# Substitutions in an antibody Fv against UPF0102 protein DK841_04195

The target was the bacterial UPF0102 protein DK841_04195: MNNREFGNKGEDLACEYLLKNGYEIVARNVHFSKLCEIDIIAKQKGKYIFIEVKTRKTNAFGTPMEAITAKKYQNIKTGVLSYVTEHKIKNFQIDAIGITIQPKLTIEHLRNI

The starting Fv, numbered sequentially along each chain: VH: QVQLQESGPGLVKPSETLSLTCTVSGFSIRGYFWHWVRQAPGKGLEWLGVIHNDGFVKYNTPFTSRLTISVDTSKNQFSLKLSSVTAADTAVYYCARLSSLDPDHWGQGTLVTVSS VL: EIVLTQSPDFQSVTPKEKVTITCRASQSVEIFLHWYQQKPDQSPKLLIKHATTLMSGIPSRFSGSGSGTDFTLTINSLEAEDAATYYCQQDFAYPYTFGQGTKLEIK

Predicted starting complex, target first:
């Protein structure tokens, strides 16, 4: 319950950030297997942006980029490839958005990871 | 310097539709979340809902069947319609830009009285 | 729905005294709890964002603390102009909610 709402708030913050920065939100929480979910699919000027969102209370366990393991990244790529093939998307990239709550709310957007 | 101004009829008859418009100046309405909040006389603040021009909409639970919030980007405005009003809907209505990431901006508020 | 319960509902206070207002959330809102001041016939004014961040232009006598479910607004040396109604508000989850308000009056 509280952990689910924590994750939901993180995705809401990422969506607010993206919309404020001129992105269109195409979809959220897209499943393509038991192991693979795309957190946010956005679009900007014809380019599809596939976004992994990581939210942490503090940076005690490292930055958001440090939290994306090679295994997790491969799972993300598998899902993205499945999606772009199905929807015939040629122009796309994979981004990460990291959100740290404390000591103050910060948002870090890493493009083309 | 975002400025918000509510406009619309100050008196609405029971069972009719309350309709308000918020005009945004100094900034584009695109890319932000726009809220309606009301306050009945002598009572606390009540959040009504939010809209973004990309189709995102959320309404407070008691209002989901009666409330419509809309945006007109060409006029830089967003609007509220509340159907089937009763005396309980008498309130000062505020439009606002509420954000987790940026400072707040509020309109001055407009009193709407529901009376025969 | 996340219910915010403020305490007290009303307080009559002497100038220069310290005032403490509490807000308890029915479930964790993390840091996403904000404090507003509202004077008669005015729109709400944001004082404190994210539990502890004092907004630009707000006097340093105002401070906020807490996280999770228990939050406090403190006015360290009350001024006459601080007579108002104070609201906590959460934006952690939809629907957004306000506390019932705390009215401060000057003795």
């Amino acid at each position: 319950m509280n952990n689910r709402e924590f994750g939901n708030k993180g995705e809401d913050l990422a969506c607010e950030y993206l919309l404020k920065n001129g992105y269109e939100i195409v979809a959220r929480n897209v499943h393509f297997s038991k192991l693979c979910e795309i957190d946010i699919i956005a679009k900007q000027k014809g380019k599809y942006i596939f976004i992994e969102v990581k939210t942490r209370k503090t940076n005690a366990f490292g930055t958001p980029m440090e939290a994306i393991t090679a295994k997790k990244y491969q799972n993300i790529k598998t899902g993205v490839l499945s999606y772009v093939t199905e929807h015939k998307i040629k122009n796309f990239q994979i981004d990460a958005i990291g959100i740290t709550i404390q000591p103050k709310l910060t948002i870090e957007h890493l493009r083309n990871i | 310097q975002v400025q918000l101004q509510e406009s619309g009829p100050g008196l609405v008859k029971p069972s009719e539709t309350l309709s308000l418009t918020c005009t945004v100046s100094g900034f584009s309405i695109r890319g932000y979340f726009w809220h309606w909040v009301r306050q009945a006389p002598g009572k606390g603040l009540e959040w009504l809902g939010v809209i973004h021009n990309d189709g995102f909409v959320k309404y407070n639970t008691p209002f989901t069947s009666r409330l419509t919030i809309s945006v007109d980007t060409s006029k830089n405005q967003f609007s509220l319609k509340l159907s089937s009003v009763t005396a309980a809907d008498t309130a000062v209505y505020y439009c606002a830009r509420l954000s987790s990431l940026d400072p707040d901006h509020w309109g001055q508020g407009t009193l709407v009285t529901v009376s025969s | 729905e996340i219910v915010l319960t403020q305490s007290p509902d009303f307080q009559s206070v002497t100038p220069k005294e310290k005032v403490t207002i509490t807000c308890r959330a029915s479930q964790s809102v993390e840091i996403f709890l904000h404090w507003y001041q509202q004077k008669p016939d005015q729109s709400p004014k944001l004082l404190i964002k994210h539990a502890t961040t004092l907004m630009s232009g707000i006097p340093s006598r105002f401070s906020g603390s807490g996280s999770g479910t228990d939050f406090t607004l403190t006015i360290n040396s009350l001024e006459a102009e601080d007579a108002a109604t104070y609201y906590c508000q959460q934006d952690f989850a939809y629907p957004y909610t306000f506390g019932q308000g705390t009215k401060l009056e000057i003795k």

Every structure and effect on binding described here came from computation, not experiment.

## The light-chain loops and CDR-H3

Once aspartate was introduced in place of VL Glu30, the predicted interaction weakened. In CDR-L1, the glutamate had rested against target Phe6 and formed a salt bridge with target Lys57. Aspartate keeps the charge but is one methylene shorter, so it may not have reached both. The variant gave no reliable pose to check this against, and glutamate stayed.

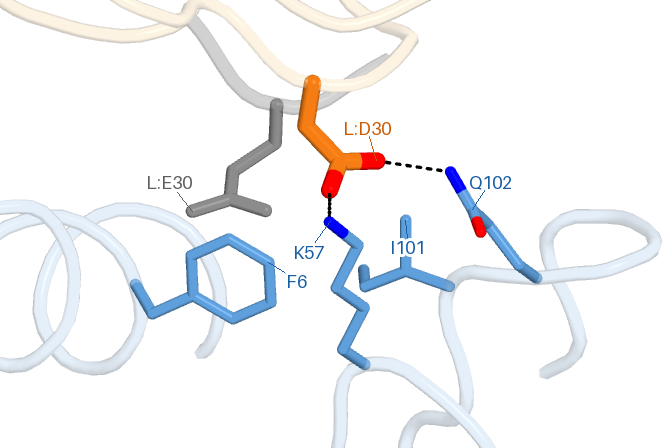
Aspartate in place of VL Glu30 near target Phe6 and Lys57, with the old side chain gray, the new one orange and target residues blue. Only one of the repeated predictions is pictured each time, with dashes for its possible hydrogen bonds; the text goes by what most predictions agree on, which may be fewer bonds.

A variant with histidine in place of VH Tyr32 and asparagine in place of VH Ser100 was built from the starting design, and was the stronger predicted binder. Neither residue at VH 32 made a steady contact. In CDR-H3, asparagine kept the backbone hydrogen bond to target Glu16 and traded serine's hydrogen bond to target Lys9 for packing against target Leu13. VH Leu101 also gained contact with target Lys20. Covering the nonpolar leucine plausibly helped, though the substitutions were not separated. Both entered the baseline, the best design so far.

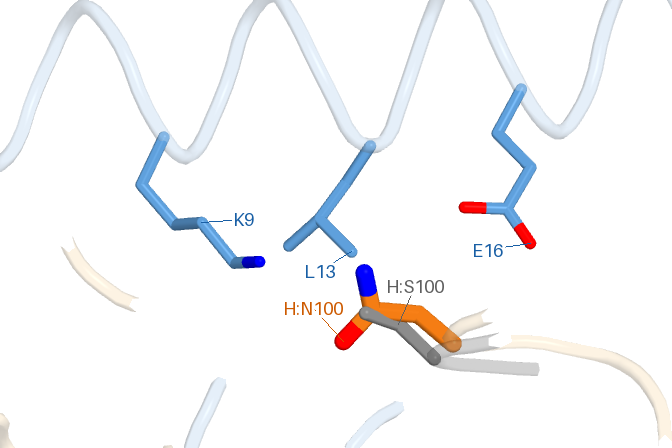
Asparagine in place of VH Ser100, with target Lys9, Leu13 and Glu16.

In models of the complex, a variant with glutamate in place of VL Met55 bound about as favorably as the baseline. Neither side chain engaged the target from this CDR-L2 position, which probably explains why the added charge mattered so little. Methionine stayed.

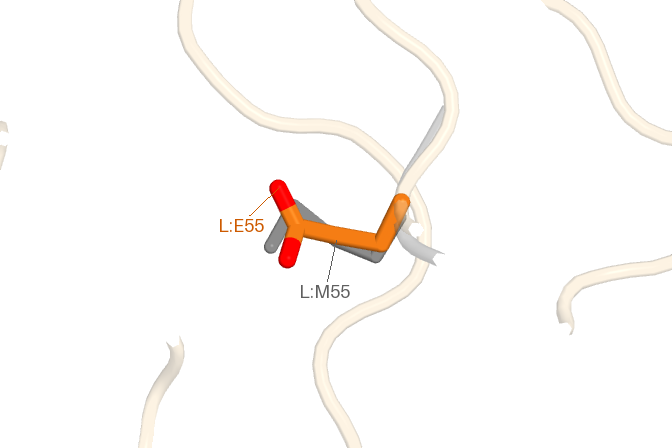
Glutamate in place of VL Met55, with no target residue near enough to draw.

With serine in place of VH Leu101 and arginine in place of VL Ser28, the Fv was predicted to bind far less strongly than the baseline. The leucine had lain against target Glu16, Tyr17, Lys20 and Ile107, whereas VL Ser28 had only grazed target Met1. Losing the hydrophobic side chain seemed the likelier cause, but two changes and no dependable pose left that uncertain. Neither was kept.

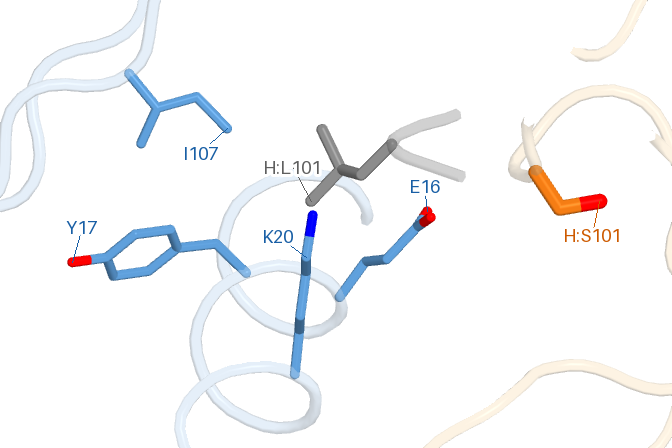
Serine in place of VH Leu101, laid onto the earlier pose, with target Glu16, Tyr17, Lys20 and Ile107.

## CDR-H2 and the target strand

Valine in place of VH Gly55 was, by prediction, a large improvement. Glycine had made no steady contact, while valine met Ile25 on a target strand, a good match of branched hydrophobic side chains. Elsewhere, VH Phe33 reached target Cys15, VH Phe56 met target Arg28, and VL Tyr94 hydrogen-bonded to target Asp12, although VH Leu101 lost its packing against target Lys20. The benefit may therefore have included a better fit across the interface. This became the baseline.

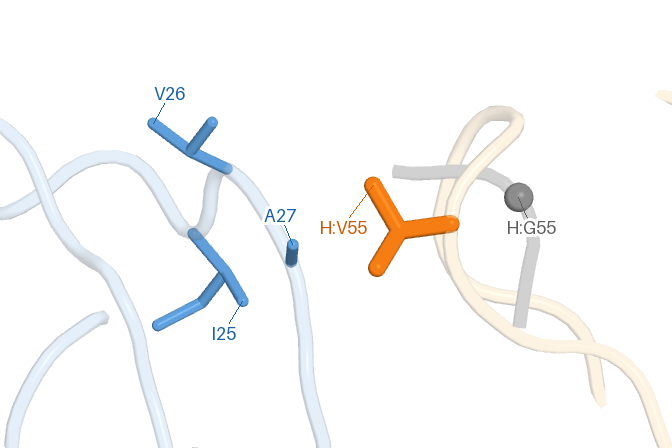
Valine in place of VH Gly55 beside target Ile25, Val26 and Ala27, with the old binder laid onto the new pose.

Once glutamate was put in place of VH Val55 and leucine in place of VH Asn100, the computed interaction weakened sharply. The leucine contacted target Asp12, Leu13 and Glu16, but the glutamate, poorly suited to a nonpolar partner, lost target Ile25. Among other changes, VH Phe33 left target Leu19 and VL Gln27 lost its hydrogen bond to target Glu5. Either substitution could have contributed, and both were dropped.

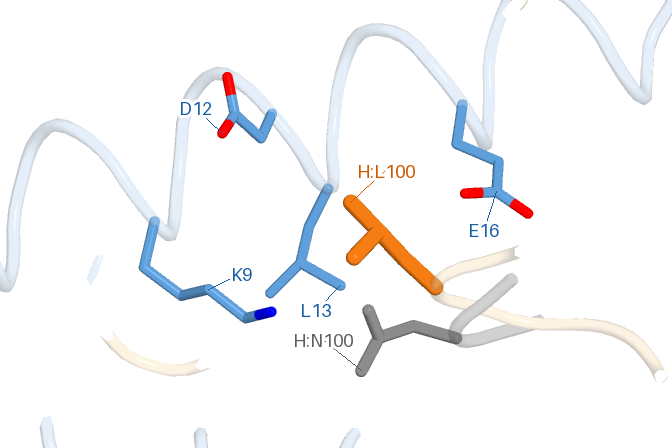
Leucine in place of VH Asn100, with target Lys9, Asp12, Leu13 and Glu16.

## Around the target's helical face

A variant built from the baseline with serine in place of VH Asn100 and aspartate in place of VL Glu30 was much the weaker predicted binder. Serine regained the hydrogen bond to target Lys9 but gave up target Leu13. Aspartate kept the salt bridge to target Lys57 but lost target Phe6, suggesting that charge alone was not enough there. The baseline stood.

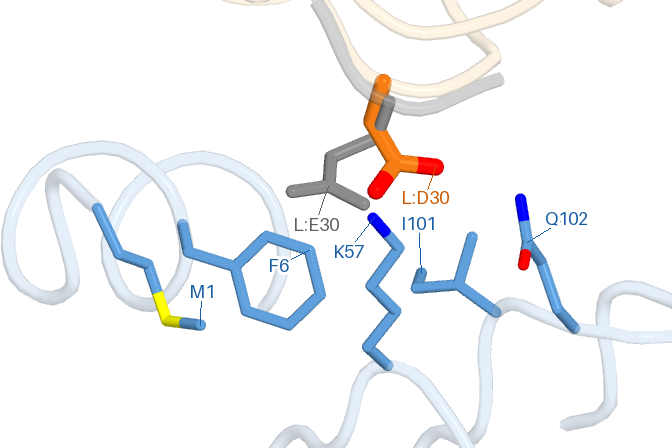
Aspartate in place of VL Glu30, with target Phe6, Lys57, Ile101 and Gln102.

In the modelled complex, a variant with isoleucine in place of VH Leu101 and aspartate in place of VL Glu30 bound far less favorably than the baseline. Isoleucine touched target Glu16 and Lys20 but missed Tyr17 and Ile107, perhaps because it branches closer to the backbone. Aspartate again lost target Phe6, while keeping its salt bridge and adding a hydrogen bond to target Gln102. Neither was carried forward.

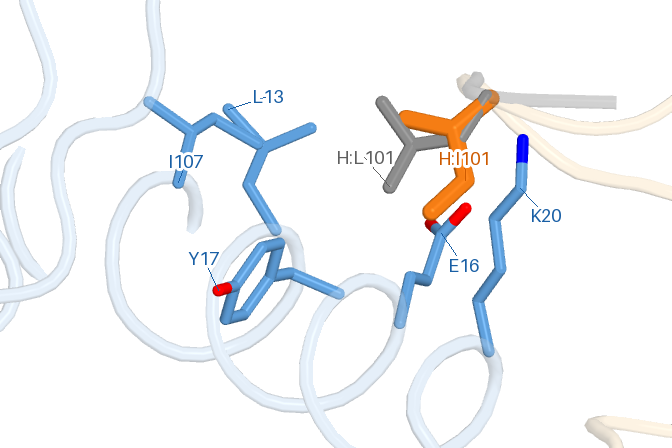
Isoleucine in place of VH Leu101, with target Glu16, Tyr17, Lys20 and Ile107.

With tyrosine in place of VH His32, serine in place of VH Asn100 and serine in place of VL Asp91, the Fv was expected to bind far less strongly than the baseline. Both rings at VH 32 only brushed the target. VH Ser100 again exchanged target Leu13 for a hydrogen bond to target Lys9. In CDR-L3, VL Ser91 kept the backbone hydrogen bond to that lysine but, being neutral, lost the salt bridge. That loss plausibly contributed, as might VH Phe33 leaving target Leu19. All three substitutions were discarded.

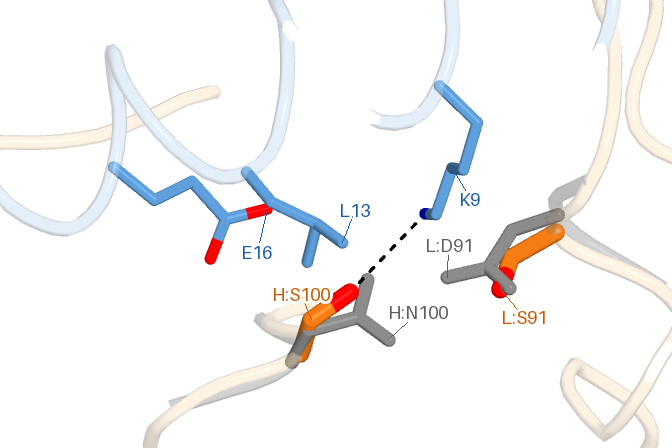
Serines in place of VH Asn100 and VL Asp91, with target Lys9, Leu13 and Glu16.

## CDR-H1 and CDR-H3

Valine in place of VH Ile29 was a probable wash for predicted binding. Neither residue held a steady contact with the target, and the only addition was VL Glu30 settling against target Lys57. The baseline kept isoleucine.

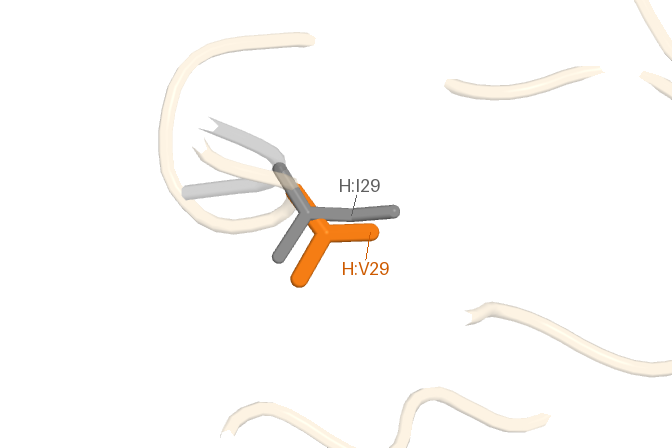
Valine in place of VH Ile29, with no target residue close enough to show.

Once phenylalanine stood in place of VH Leu101, the predicted interaction weakened. The ring contacted target Glu16, Lys20, Leu105 and Ile107, but lacked leucine's contact with target Tyr17 and its backbone hydrogen bond to target Lys20. Shape apparently mattered more than hydrophobic bulk, and leucine stayed.

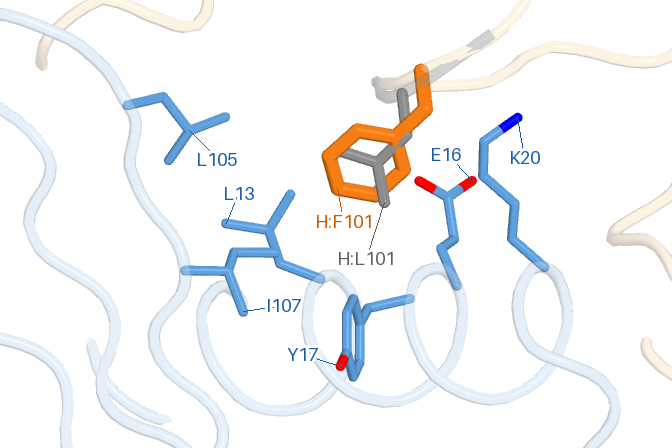
Phenylalanine in place of VH Leu101, with target Glu16, Tyr17, Lys20, Leu105 and Ile107.

A variant built with phenylalanine in place of VH His32, tyrosine in place of VH Leu101 and lysine in place of VL Gln27 was predicted to bind about as strongly as the baseline. Tyrosine also missed target Tyr17, but hydrogen-bonded to the backbone of target Leu13. The phenylalanine leaned on target Glu16, and the lysine turned a hydrogen bond with target Glu5 into a salt bridge. Gains and losses may have cancelled, and none of the three was adopted.

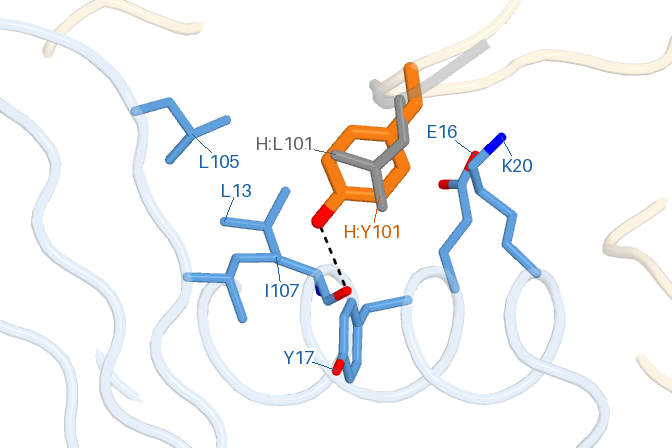
Tyrosine in place of VH Leu101, with target Leu13, Glu16, Tyr17, Lys20 and Ile107.

## Contacts around target Leu19, Lys20 and Phe6

In models, a variant with aspartate in place of VH His52 and asparagine in place of VH Leu101 bound far less favorably than the baseline. Aspartate scarcely reached target Leu19, where histidine had rested, and asparagine only skimmed leucine's former site. The pose shifted, and VH Phe33 lost target Cys15. Short polar side chains probably suited these largely nonpolar patches poorly. Both were dropped.

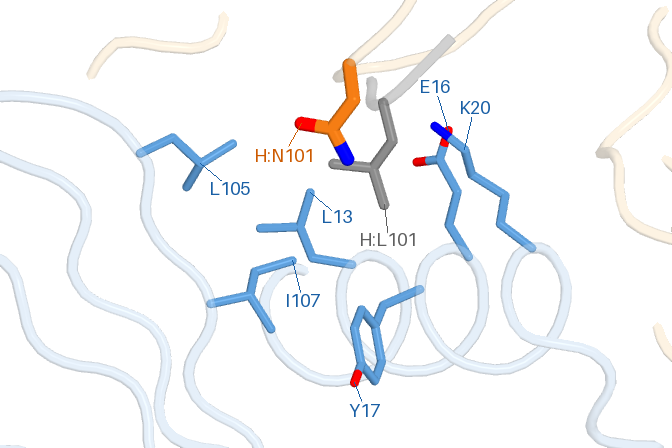
Asparagine in place of VH Leu101, with target Glu16, Tyr17, Lys20, Leu105 and Ile107.

With glycine in place of VH Asp102 and tyrosine in place of VL Phe92, computed binding was about as strong as the baseline's. Tyrosine preserved the ring's contacts with target Glu5, Phe6 and Lys9. Glycine gave up packing and a salt bridge with target Lys20, so either those were worth little or the tyrosine compensated. The baseline was unchanged.

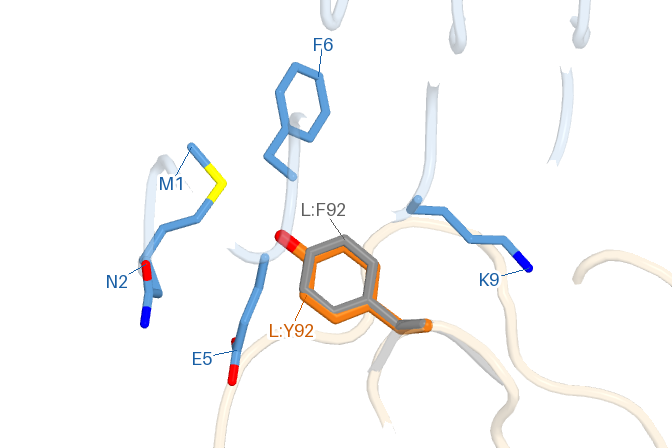
Tyrosine in place of VL Phe92, with target Glu5, Phe6 and Lys9.

Aspartate in place of VH Ser28, valine in place of VH Ile29 and glutamine in place of VH His52 together made a predicted improvement. Neither CDR-H1 position engaged the target steadily, before or after. The flexible glutamine kept target Leu19 and also reached target Ile25, while VH Val55 gained target Arg28. The contacts pointed toward glutamine, and VH Val29 alone had made little difference, but no variant separated glutamine from VH Asp28. All three were kept.

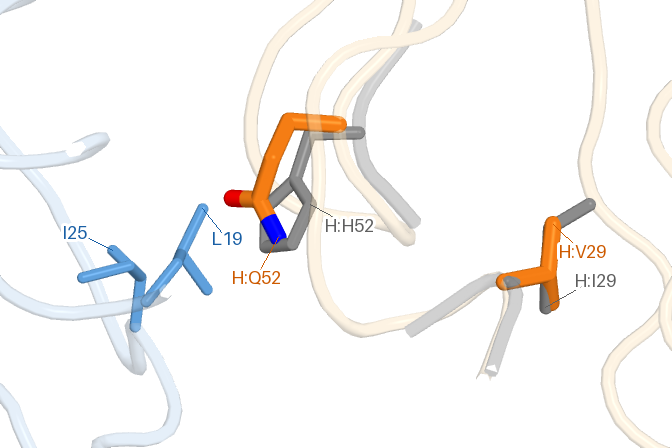
Glutamine in place of VH His52 and valine in place of VH Ile29, with target Leu19 and Ile25.

## The whole interface

That variant was the best overall, with predicted binding far better than the start's. It carried VH Asp28, Val29, His32, Gln52, Val55 and Asn100, with VL unchanged, and its interface was modelled with confidence.

Its sequence: VH: QVQLQESGPGLVKPSETLSLTCTVSGFDVRGHFWHWVRQAPGKGLEWLGVIQNDVFVKYNTPFTSRLTISVDTSKNQFSLKLSSVTAADTAVYYCARLSNLDPDHWGQGTLVTVSS VL: EIVLTQSPDFQSVTPKEKVTITCRASQSVEIFLHWYQQKPDQSPKLLIKHATTLMSGIPSRFSGSGSGTDFTLTINSLEAEDAATYYCQQDFAYPYTFGQGTKLEIK

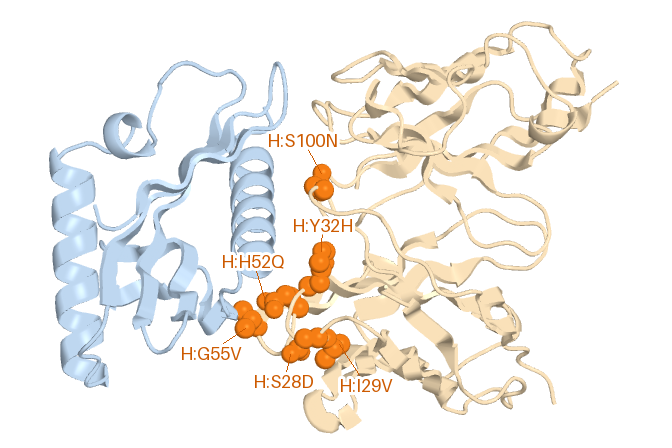
The final complex, with the target pale blue, the binder pale orange and side chains that differ from the start as orange spheres.

The predictions favored close coverage of the target's nonpolar patches. In CDR-H2, that meant a small hydrophobic residue at VH 55 against target Ile25, and a neutral side chain at VH 52 long enough to span target Leu19 and Ile25. Along the helix, they favored leucine at VH 101 against target Tyr17 and Ile107, and designs with asparagine at VH 100 over target Leu13. VH Phe33, VH Ser99 and VL Phe32 also lined this face but were never varied.

In VL, the favored designs kept glutamate at 30 to reach both target Phe6 and Lys57, aspartate at 91 to pair with target Lys9, and an aromatic ring at 92. The predictions argued against shortening VL Glu30 or using phenylalanine at VH 101. On the less direct evidence of combined substitutions, they also disfavored acidic residues at VH 52 or 55, and isoleucine or small polar residues at VH 101.